Substitutions in a minibinder against a Dokdonia blue-light sensor

A single glutamate, set in a loop beside a helix rich in leucine and tyrosine, is the only acidic residue of the site studied here. The target is a Dokdonia protein of the "sensors of blue-light using FAD" family, and the binder has 94 residues.

Target sequence: MLYSICYVSTLSNTLEDNELKELFDFCSSKNISKGITGVLLHNSGNFLQYFEGDEVRIKELYYSKIKKDTRHKNIITLFEKTIDVQYFTGYEAGFTSIIGENQTRSLRSYLNLLNYLDSAEMEALSKTVNSFLSAG

Starting binder: SKLRKKIVKQIDKSAKKAVKEKGITFREYFLKLIERLLKYANKKEKKILELLYDVIKFSDPADDSVTEYVKAFDRFLKHFDDGLKEAALILAQQ

Here is the predicted structure of the unmutated complex.
Amino acid sequence: MLYSICYVSTLSNTLEDNELKELFDFCSSKNISKGITGVLLHNSGNFLQYFEGDEVRIKELYYSKIKKDTRHKNIITLFEKTIDVQYFTGYEAGFTSIIGENQTRSLRSYLNLLNYLDSAEMEALSKTVNSFLSAG
Amino acid sequence: SKLRKKIVKQIDKSAKKAVKEKGITFREYFLKLIERLLKYANKKEKKILELLYDVIKFSDPADDSVTEYVKAFDRFLKHFDDGLKEAALILAQQ
């Protein structure tokens, strides 16, 4: 079965811009290789991550690795649920980190497109993304 | 479905040819294809195409991938009428 989790967290240590990019590239590459799709957003030291994939793999990654990773603190699960499809398979390389205003526009357009065609599934993520970016 | 697969194959082939011969990016190819398709789209199809245009236009330039752009386009083909699908095939063959 397919499953999705959305959570927010705070970095334990301040990272320089190049270290943040390297972390994002590493996370994206690992997730793609495991068939995990989704997005990672960063705003003022806080992360929002939405990821989707095989239910067993997603739960194992989140509860056994992410929640135990000392690089993040104050991890708060915003939602998790079963899904019928991986909504981000056709977006960028399947998993992407949103850093700048252009990429934010791209993500918002993609979420608007998904909501136009299947509003029930992505409405929660759209609201969460908008709130996260506004809280900055 | 037979038409969908034909469209996907032709767009992939045409995009690769255009990039190789004209020195444009895959992103530039797909943005132009969408602009041309807008002329043949009904109201719902225009909304889909305009949103997809912005998804591609503002995407990360480092992720210029024909495979990902074709997947994105293919995902939404089922929402297009046969008239727009035929237009996509004809435009991709040029």

All structures and binding effects below come from computation rather than measurement. At the start, binder helices 3 and 4 lie against the target's helical stretch from N102 to L117, and the loop joining them meets that glutamate, E92. Each design is made from, and compared with, the current lead, initially the starting binder.

(1) V55I/A62S. Binder V55, in helix 3, rests against target Y91, S109 and Y110 and hydrogen-bonds to S106 through its backbone, while binder loop residue A62 has no steady partner. Predicted binding drops sharply, and both substitutions are set aside. No reliable complex emerges. Isoleucine may be too bulky here, although the two changes are not separated.

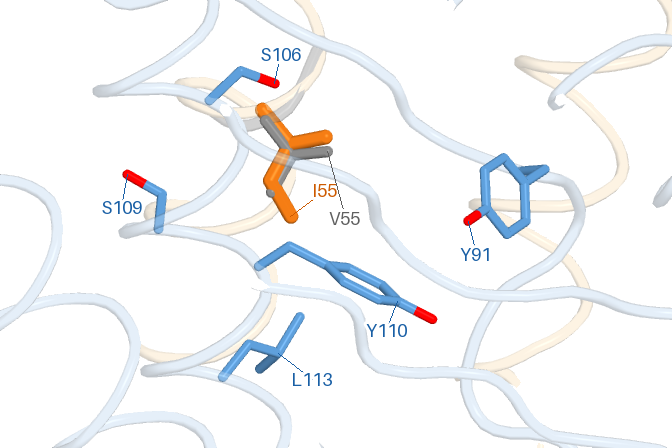
Binder V55I, with the old side chain gray, the new one orange, and target Y91, S106, S109, Y110 and L113 blue. Throughout, dashed lines are the polar contacts of just the one model drawn; the text counts only contacts that most of the models share.

(2) V55T/E68S. The same valine changes along with binder E68, which touches target A93 from helix 4. With the pair in place, modelled binding is stronger, and this design becomes the current lead. T55 retains the contacts with target Y91, S106 and Y110, and hydrogen-bonds to S109 and the Y110 backbone. S68 bonds to the target E92 backbone, and the backbone of binder L51 bonds to S109. Threonine offers a hydroxyl at about valine's size, but either substitution could account for the gain.

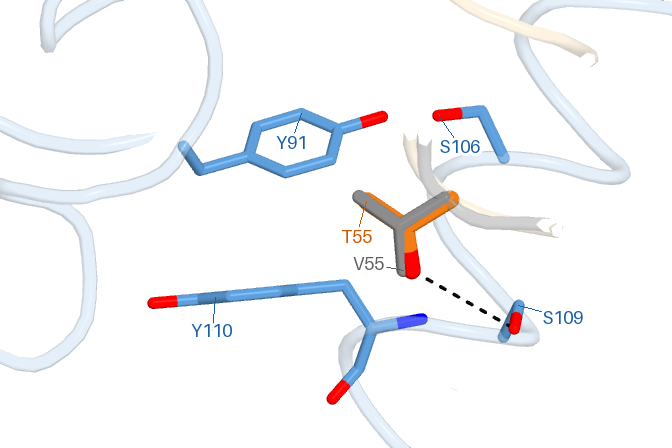
Binder V55T beside target Y91, S106, S109 and Y110.

(3) D60S/D63K. In the binder loop, D60 touches target Q103 and makes a backbone hydrogen bond to E92, while D63 lies near E92's like charge. The computed effect is favorable, and both are carried forward. S60 keeps the aspartate's contacts, K63 grazes target S28, E92, F95 and T96, and binder S68 shifts its bond to the A93 backbone. Relief of charge repulsion is a plausible cause.

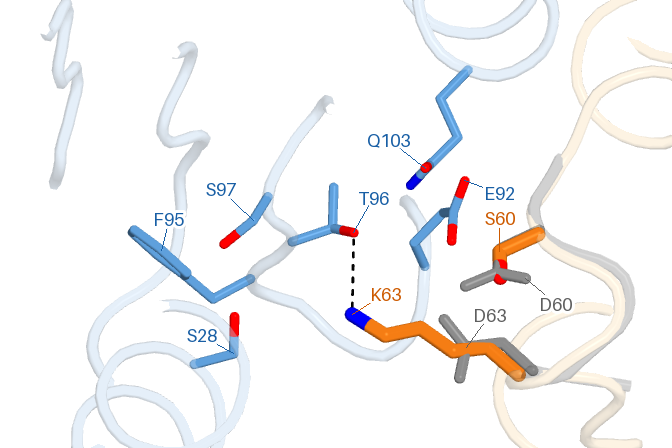
Binder D60S/D63K with target S28, E92, F95, T96, S97 and Q103.

(4) T55L/R75L. Binder T55 hydrogen-bonds to target S106, S109 and Y110, and R75, in helix 4, leans on target Y87. The pair is predicted to be highly detrimental to binding, so the current lead stands. The binder can no longer be placed with confidence. Leucine lacks the hydroxyl and may crowd position 55, though losing the arginine could also matter.

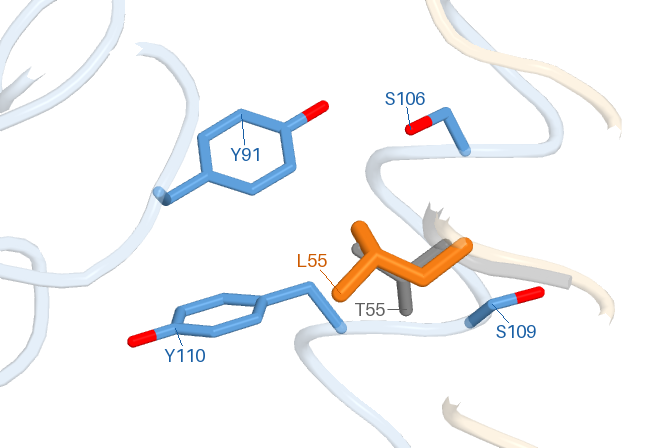
Binder T55L among target Y91, S106, S109 and Y110.

(5) S59L/K63E. Both binder loop residues make only glancing contacts, S59 with target E92 and S106, and K63 with S28, E92, F95 and T96. Predicted binding goes down, and neither is kept. L59 lies against target Y91 and E92, and E63 has no steady partner. The hydrogen bonds from binder S60 and S68 disappear, as does R75's contact with target Y87. Renewed negative charge near E92, or a loop displaced by leucine, could be responsible.

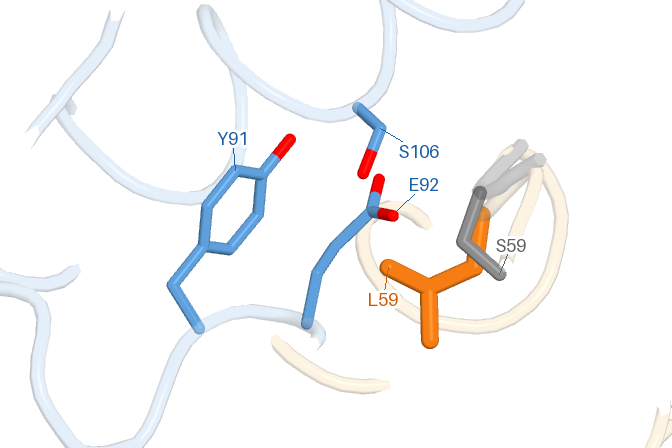
Binder S59L near target Y91, E92 and S106.

(6) L51Y/F58R. In helix 3, binder L51 contacts target N112 and L113 and bonds to S109 through its backbone, while F58 covers target N102, R105 and S106. With these substitutions, expected binding is far weaker, and the design is dropped. No dependable arrangement is found. Tyrosine may not fit the leucine's space, or arginine may be repelled by target R105.

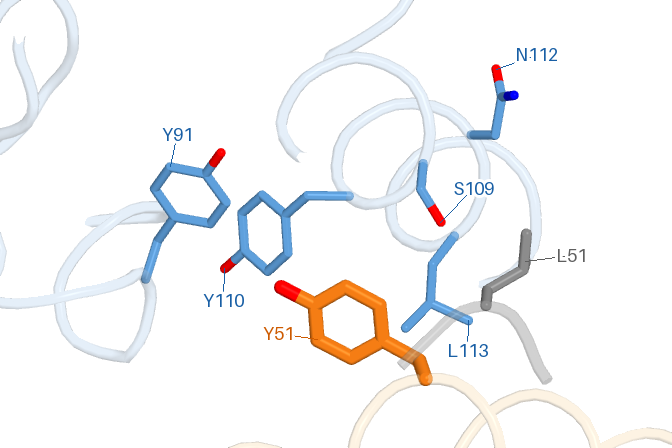
Binder L51Y with target Y91, S109, Y110, N112 and L113.

(7) D54E/H79V. Binder D54, in helix 3, brushes target S106 and S109, and H79, in helix 4, touches target L117. The computed call is unfavorable, leaving the current lead unchanged. E54 contacts target S109 and forms a salt bridge with R105, and V79 still reaches L117. However, binder L51 and T55 lose their bonds to S109, and binder F76 leaves target Y110. The salt bridge may come at the cost of how the helices sit, though V79 could contribute.

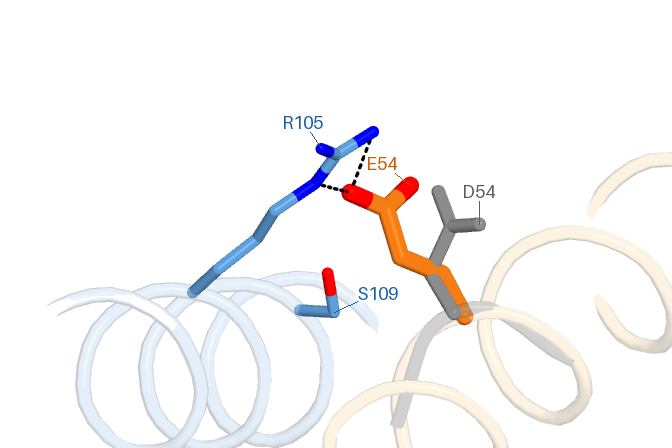
Binder D54E beside target R105 and S109.

(8) T55M/F58Q. Binder T55 sits against target Y91 and Y110, and F58, one turn along, lies over N102, R105 and S106. The pair is expected to harm binding severely and is not retained. No trustworthy complex results. Crowding by methionine and loss of the aromatic ring are both possible causes.

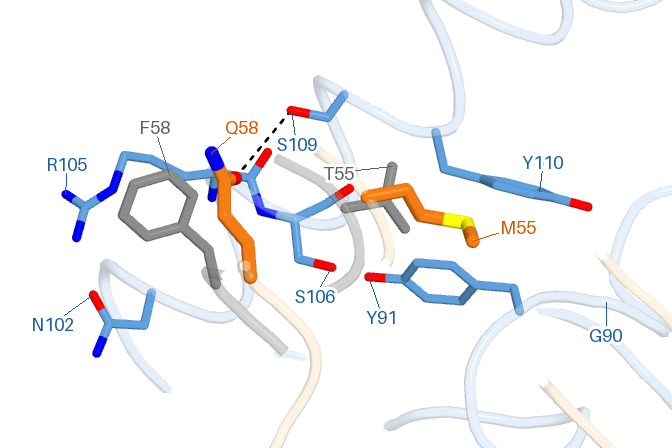
Binder T55M/F58Q with target G90, Y91, N102, R105, S106, S109 and Y110.

(9) F58I/F76Y. Binder F58 contacts target N102, R105 and S106, while F76, in helix 4, meets the hydrophobic patch of target Y110, L113, L114 and L117. Predicted binding falls steeply, and the current lead stays. The binder's placement becomes uncertain. Isoleucine may be a poor stand-in for a flat ring, or the tyrosine hydroxyl may be costly to bury among leucines.

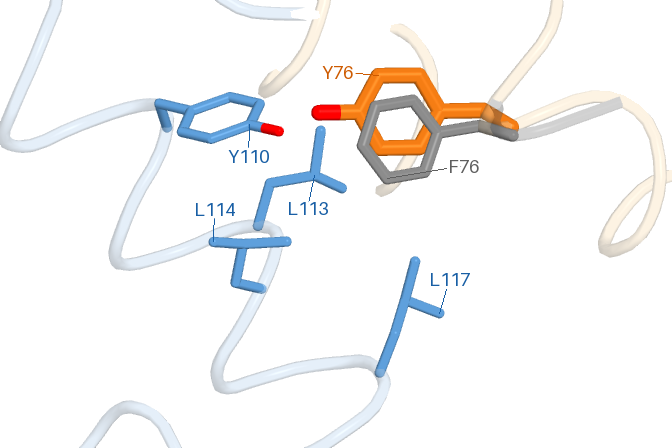
Binder F76Y, overlaid on the earlier design's pose, with target Y110, L113, L114 and L117.

(10) R75W. Binder R75 rests on target Y87. With tryptophan in place, modelled binding is weaker, so arginine remains. W75 spreads over target V85, Q86, T89 and G90, while binder S68 touches E92 but loses its bond to A93. The ring may shift helix 4 along the target loop, though the contacts give no clear explanation.

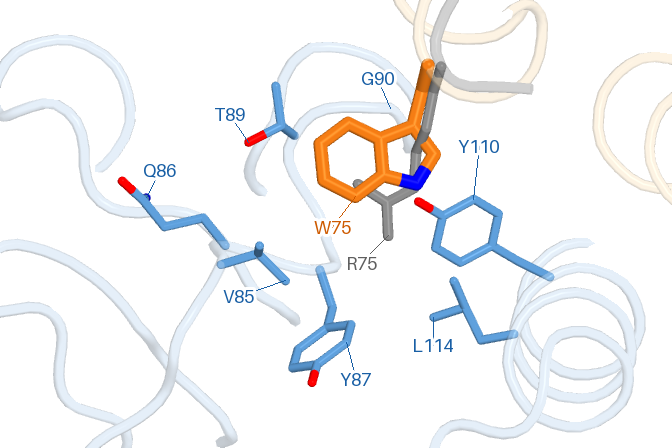
Binder R75W with target V85, Q86, Y87, T89, G90, Y110 and L114.

(11) T55V/S60N. Binder T55 hydrogen-bonds to target S106, S109 and Y110, and S60 bonds to E92 and touches Q103. The computed effect is about neutral, and the current lead is kept. V55 recovers its starting contacts without the hydroxyl's bonds, binder L51 loses its bond to S109, and N60 holds only the E92 bond. Unless asparagine compensates, size seems to matter more than the hydroxyl at position 55.

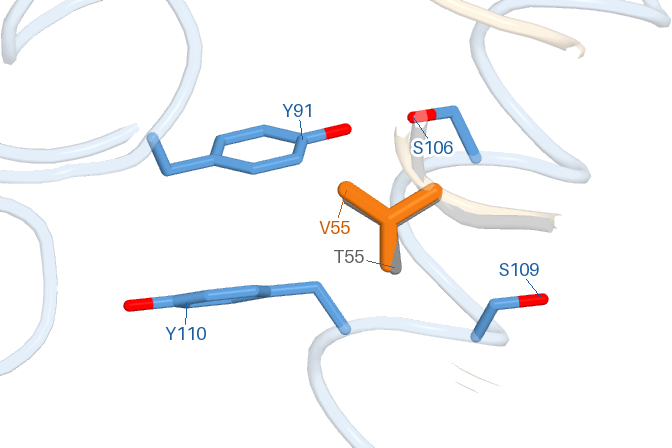
Binder T55V beside target Y91, S106, S109 and Y110.

(12) D54Q. Binder D54 has only slight contact with target S106 and S109. The substitution is predicted to be very damaging to binding and is discarded. No reliable complex is obtained, and the aspartate's sparse contacts do not explain why. Taken with design 7, the result suggests that both a short side chain and a negative charge help here, perhaps because target R105 is near.

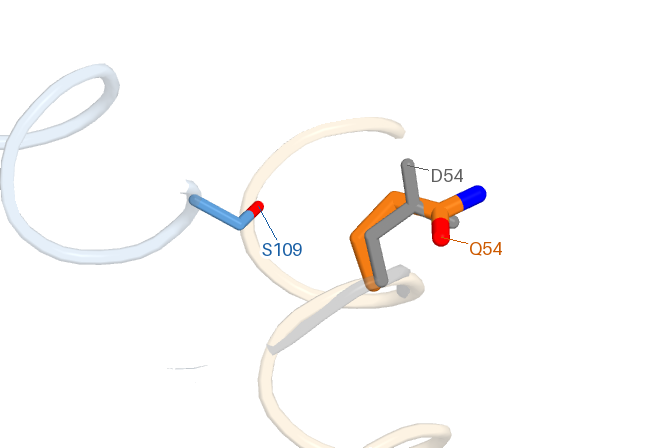
Binder D54Q, overlaid on the earlier design's pose, with target S109.

(13) F58Y. Binder F58 lies across target N102, R105 and S106. Predicted binding stays about level, and phenylalanine is retained. Y58 preserves these contacts and adds a hydrogen bond to R105. The shared ring probably does the work, as a hydrogen bond that competes with water often adds little.

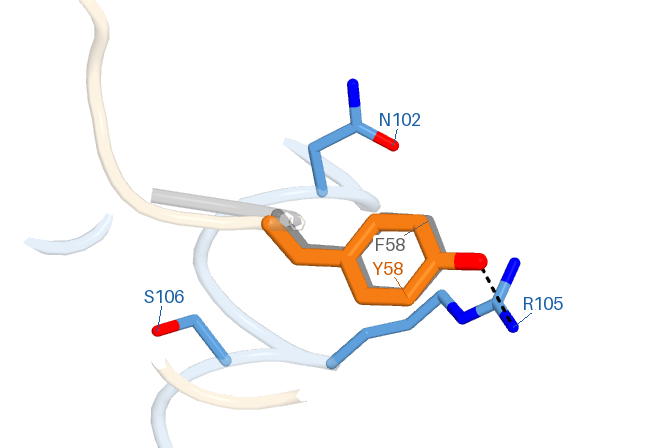
Binder F58Y against target N102, R105 and S106.

(14) S60D. Binder S60 touches target Q103 and bonds to E92 through its backbone. With the starting aspartate restored, expected binding is about the same, and serine stays. D60 makes the same contacts, although binder S68 loses its bond to target A93. A backbone bond can plausibly tolerate different side chains, and the result points to D63K as the main source of the gain in design 3.

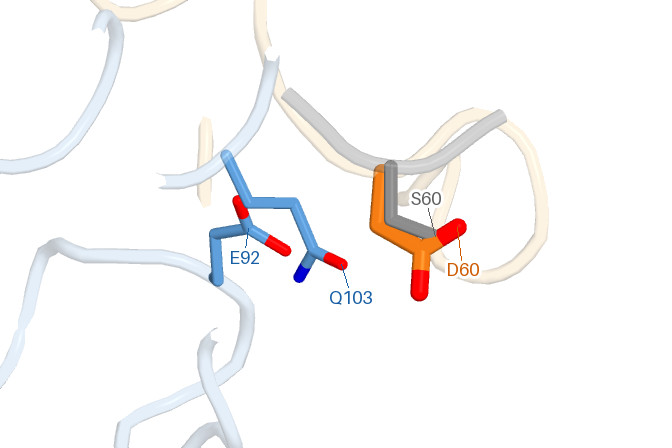
Binder S60D near target E92 and Q103.

(15) F76I. Binder F76 presses against target Y110, L113, L114 and L117. The computed call is favorable, and this design becomes the current lead. I76 touches only L113, while binder R75 moves from target Y87 onto L114 and L117. The smaller hydrophobic residue may let helix 4 settle more comfortably, with the arginine's aliphatic stem covering the vacated leucines.

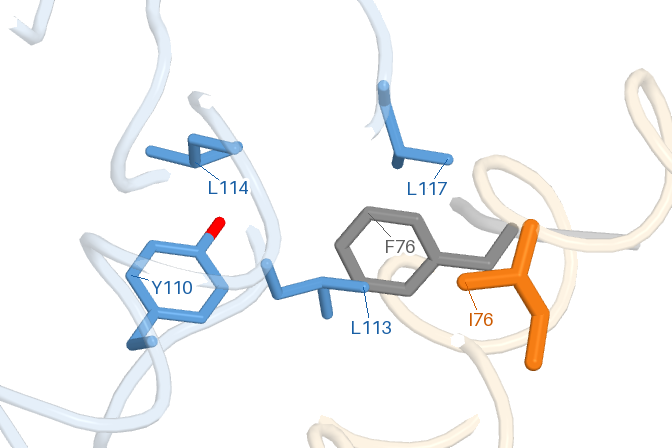
Binder F76I with target Y110, L113, L114 and L117.

(16) T55R. Binder T55 is lodged among target Y91, S106, S109 and Y110. Arginine is predicted to be strongly detrimental to binding and is not adopted. No convincing bound arrangement remains. This lone substitution supports the inference that the space is too tight for a long, charged side chain.

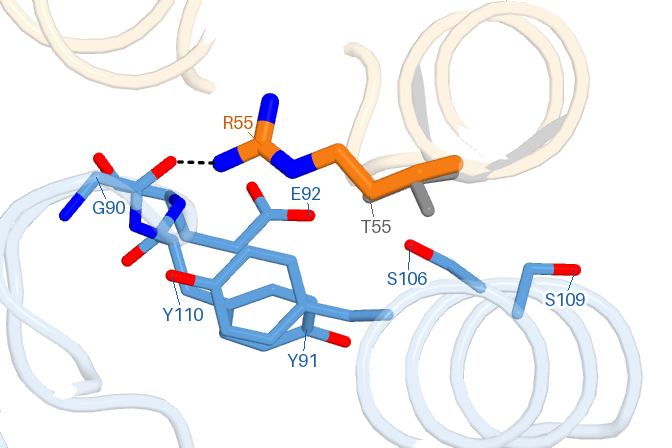
Binder T55R with target G90, Y91, E92, S106, S109 and Y110.

The best design overall is design 15, which carries V55T/D60S/D63K/E68S/F76I. Its modelled interface is confident, and its predicted binding is far better than the starting binder's.

Final binder: SKLRKKIVKQIDKSAKKAVKEKGITFREYFLKLIERLLKYANKKEKKILELLYDTIKFSSPAKDSVTSYVKAFDRILKHFDDGLKEAALILAQQ

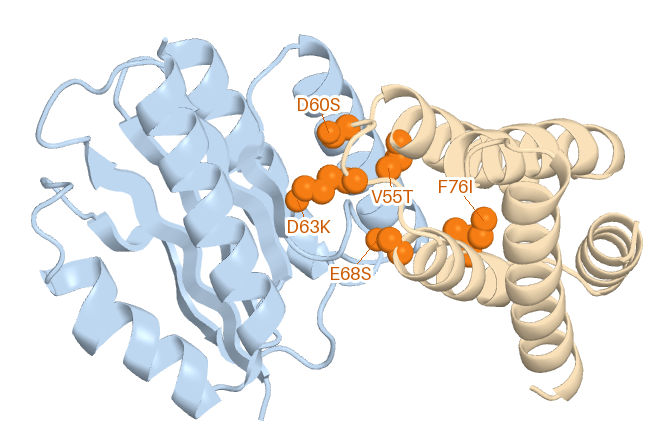
The final complex, with the target pale blue, the binder pale orange, and side chains that differ from the start as orange spheres.

Against this target, the predictions favor hydrophobic cover of L113, Y116 and L117, supplied by binder I48, L51, L52 and I76 and flanked by K44, K47, R75 and H79. Isoleucine is preferred to phenylalanine at binder position 76, and arginine to tryptophan at 75. Along helix 3, they favor aspartate at 54, a compact threonine or valine at 55 against target Y91 and Y110, and phenylalanine or tyrosine at 58. Facing the target's E92 loop, lysine suits binder position 63, the best design has serines at 59 and 68, and position 60 accepts serine, aspartate or apparently asparagine.

The predictions argue against negative charge at binder position 63, a longer side chain at 54, anything larger than threonine or valine at 55, and loss of the ring at 58, although much of this evidence comes from paired substitutions. Extra contacts alone do not ensure better predicted binding, especially when existing hydrogen bonds are lost in exchange.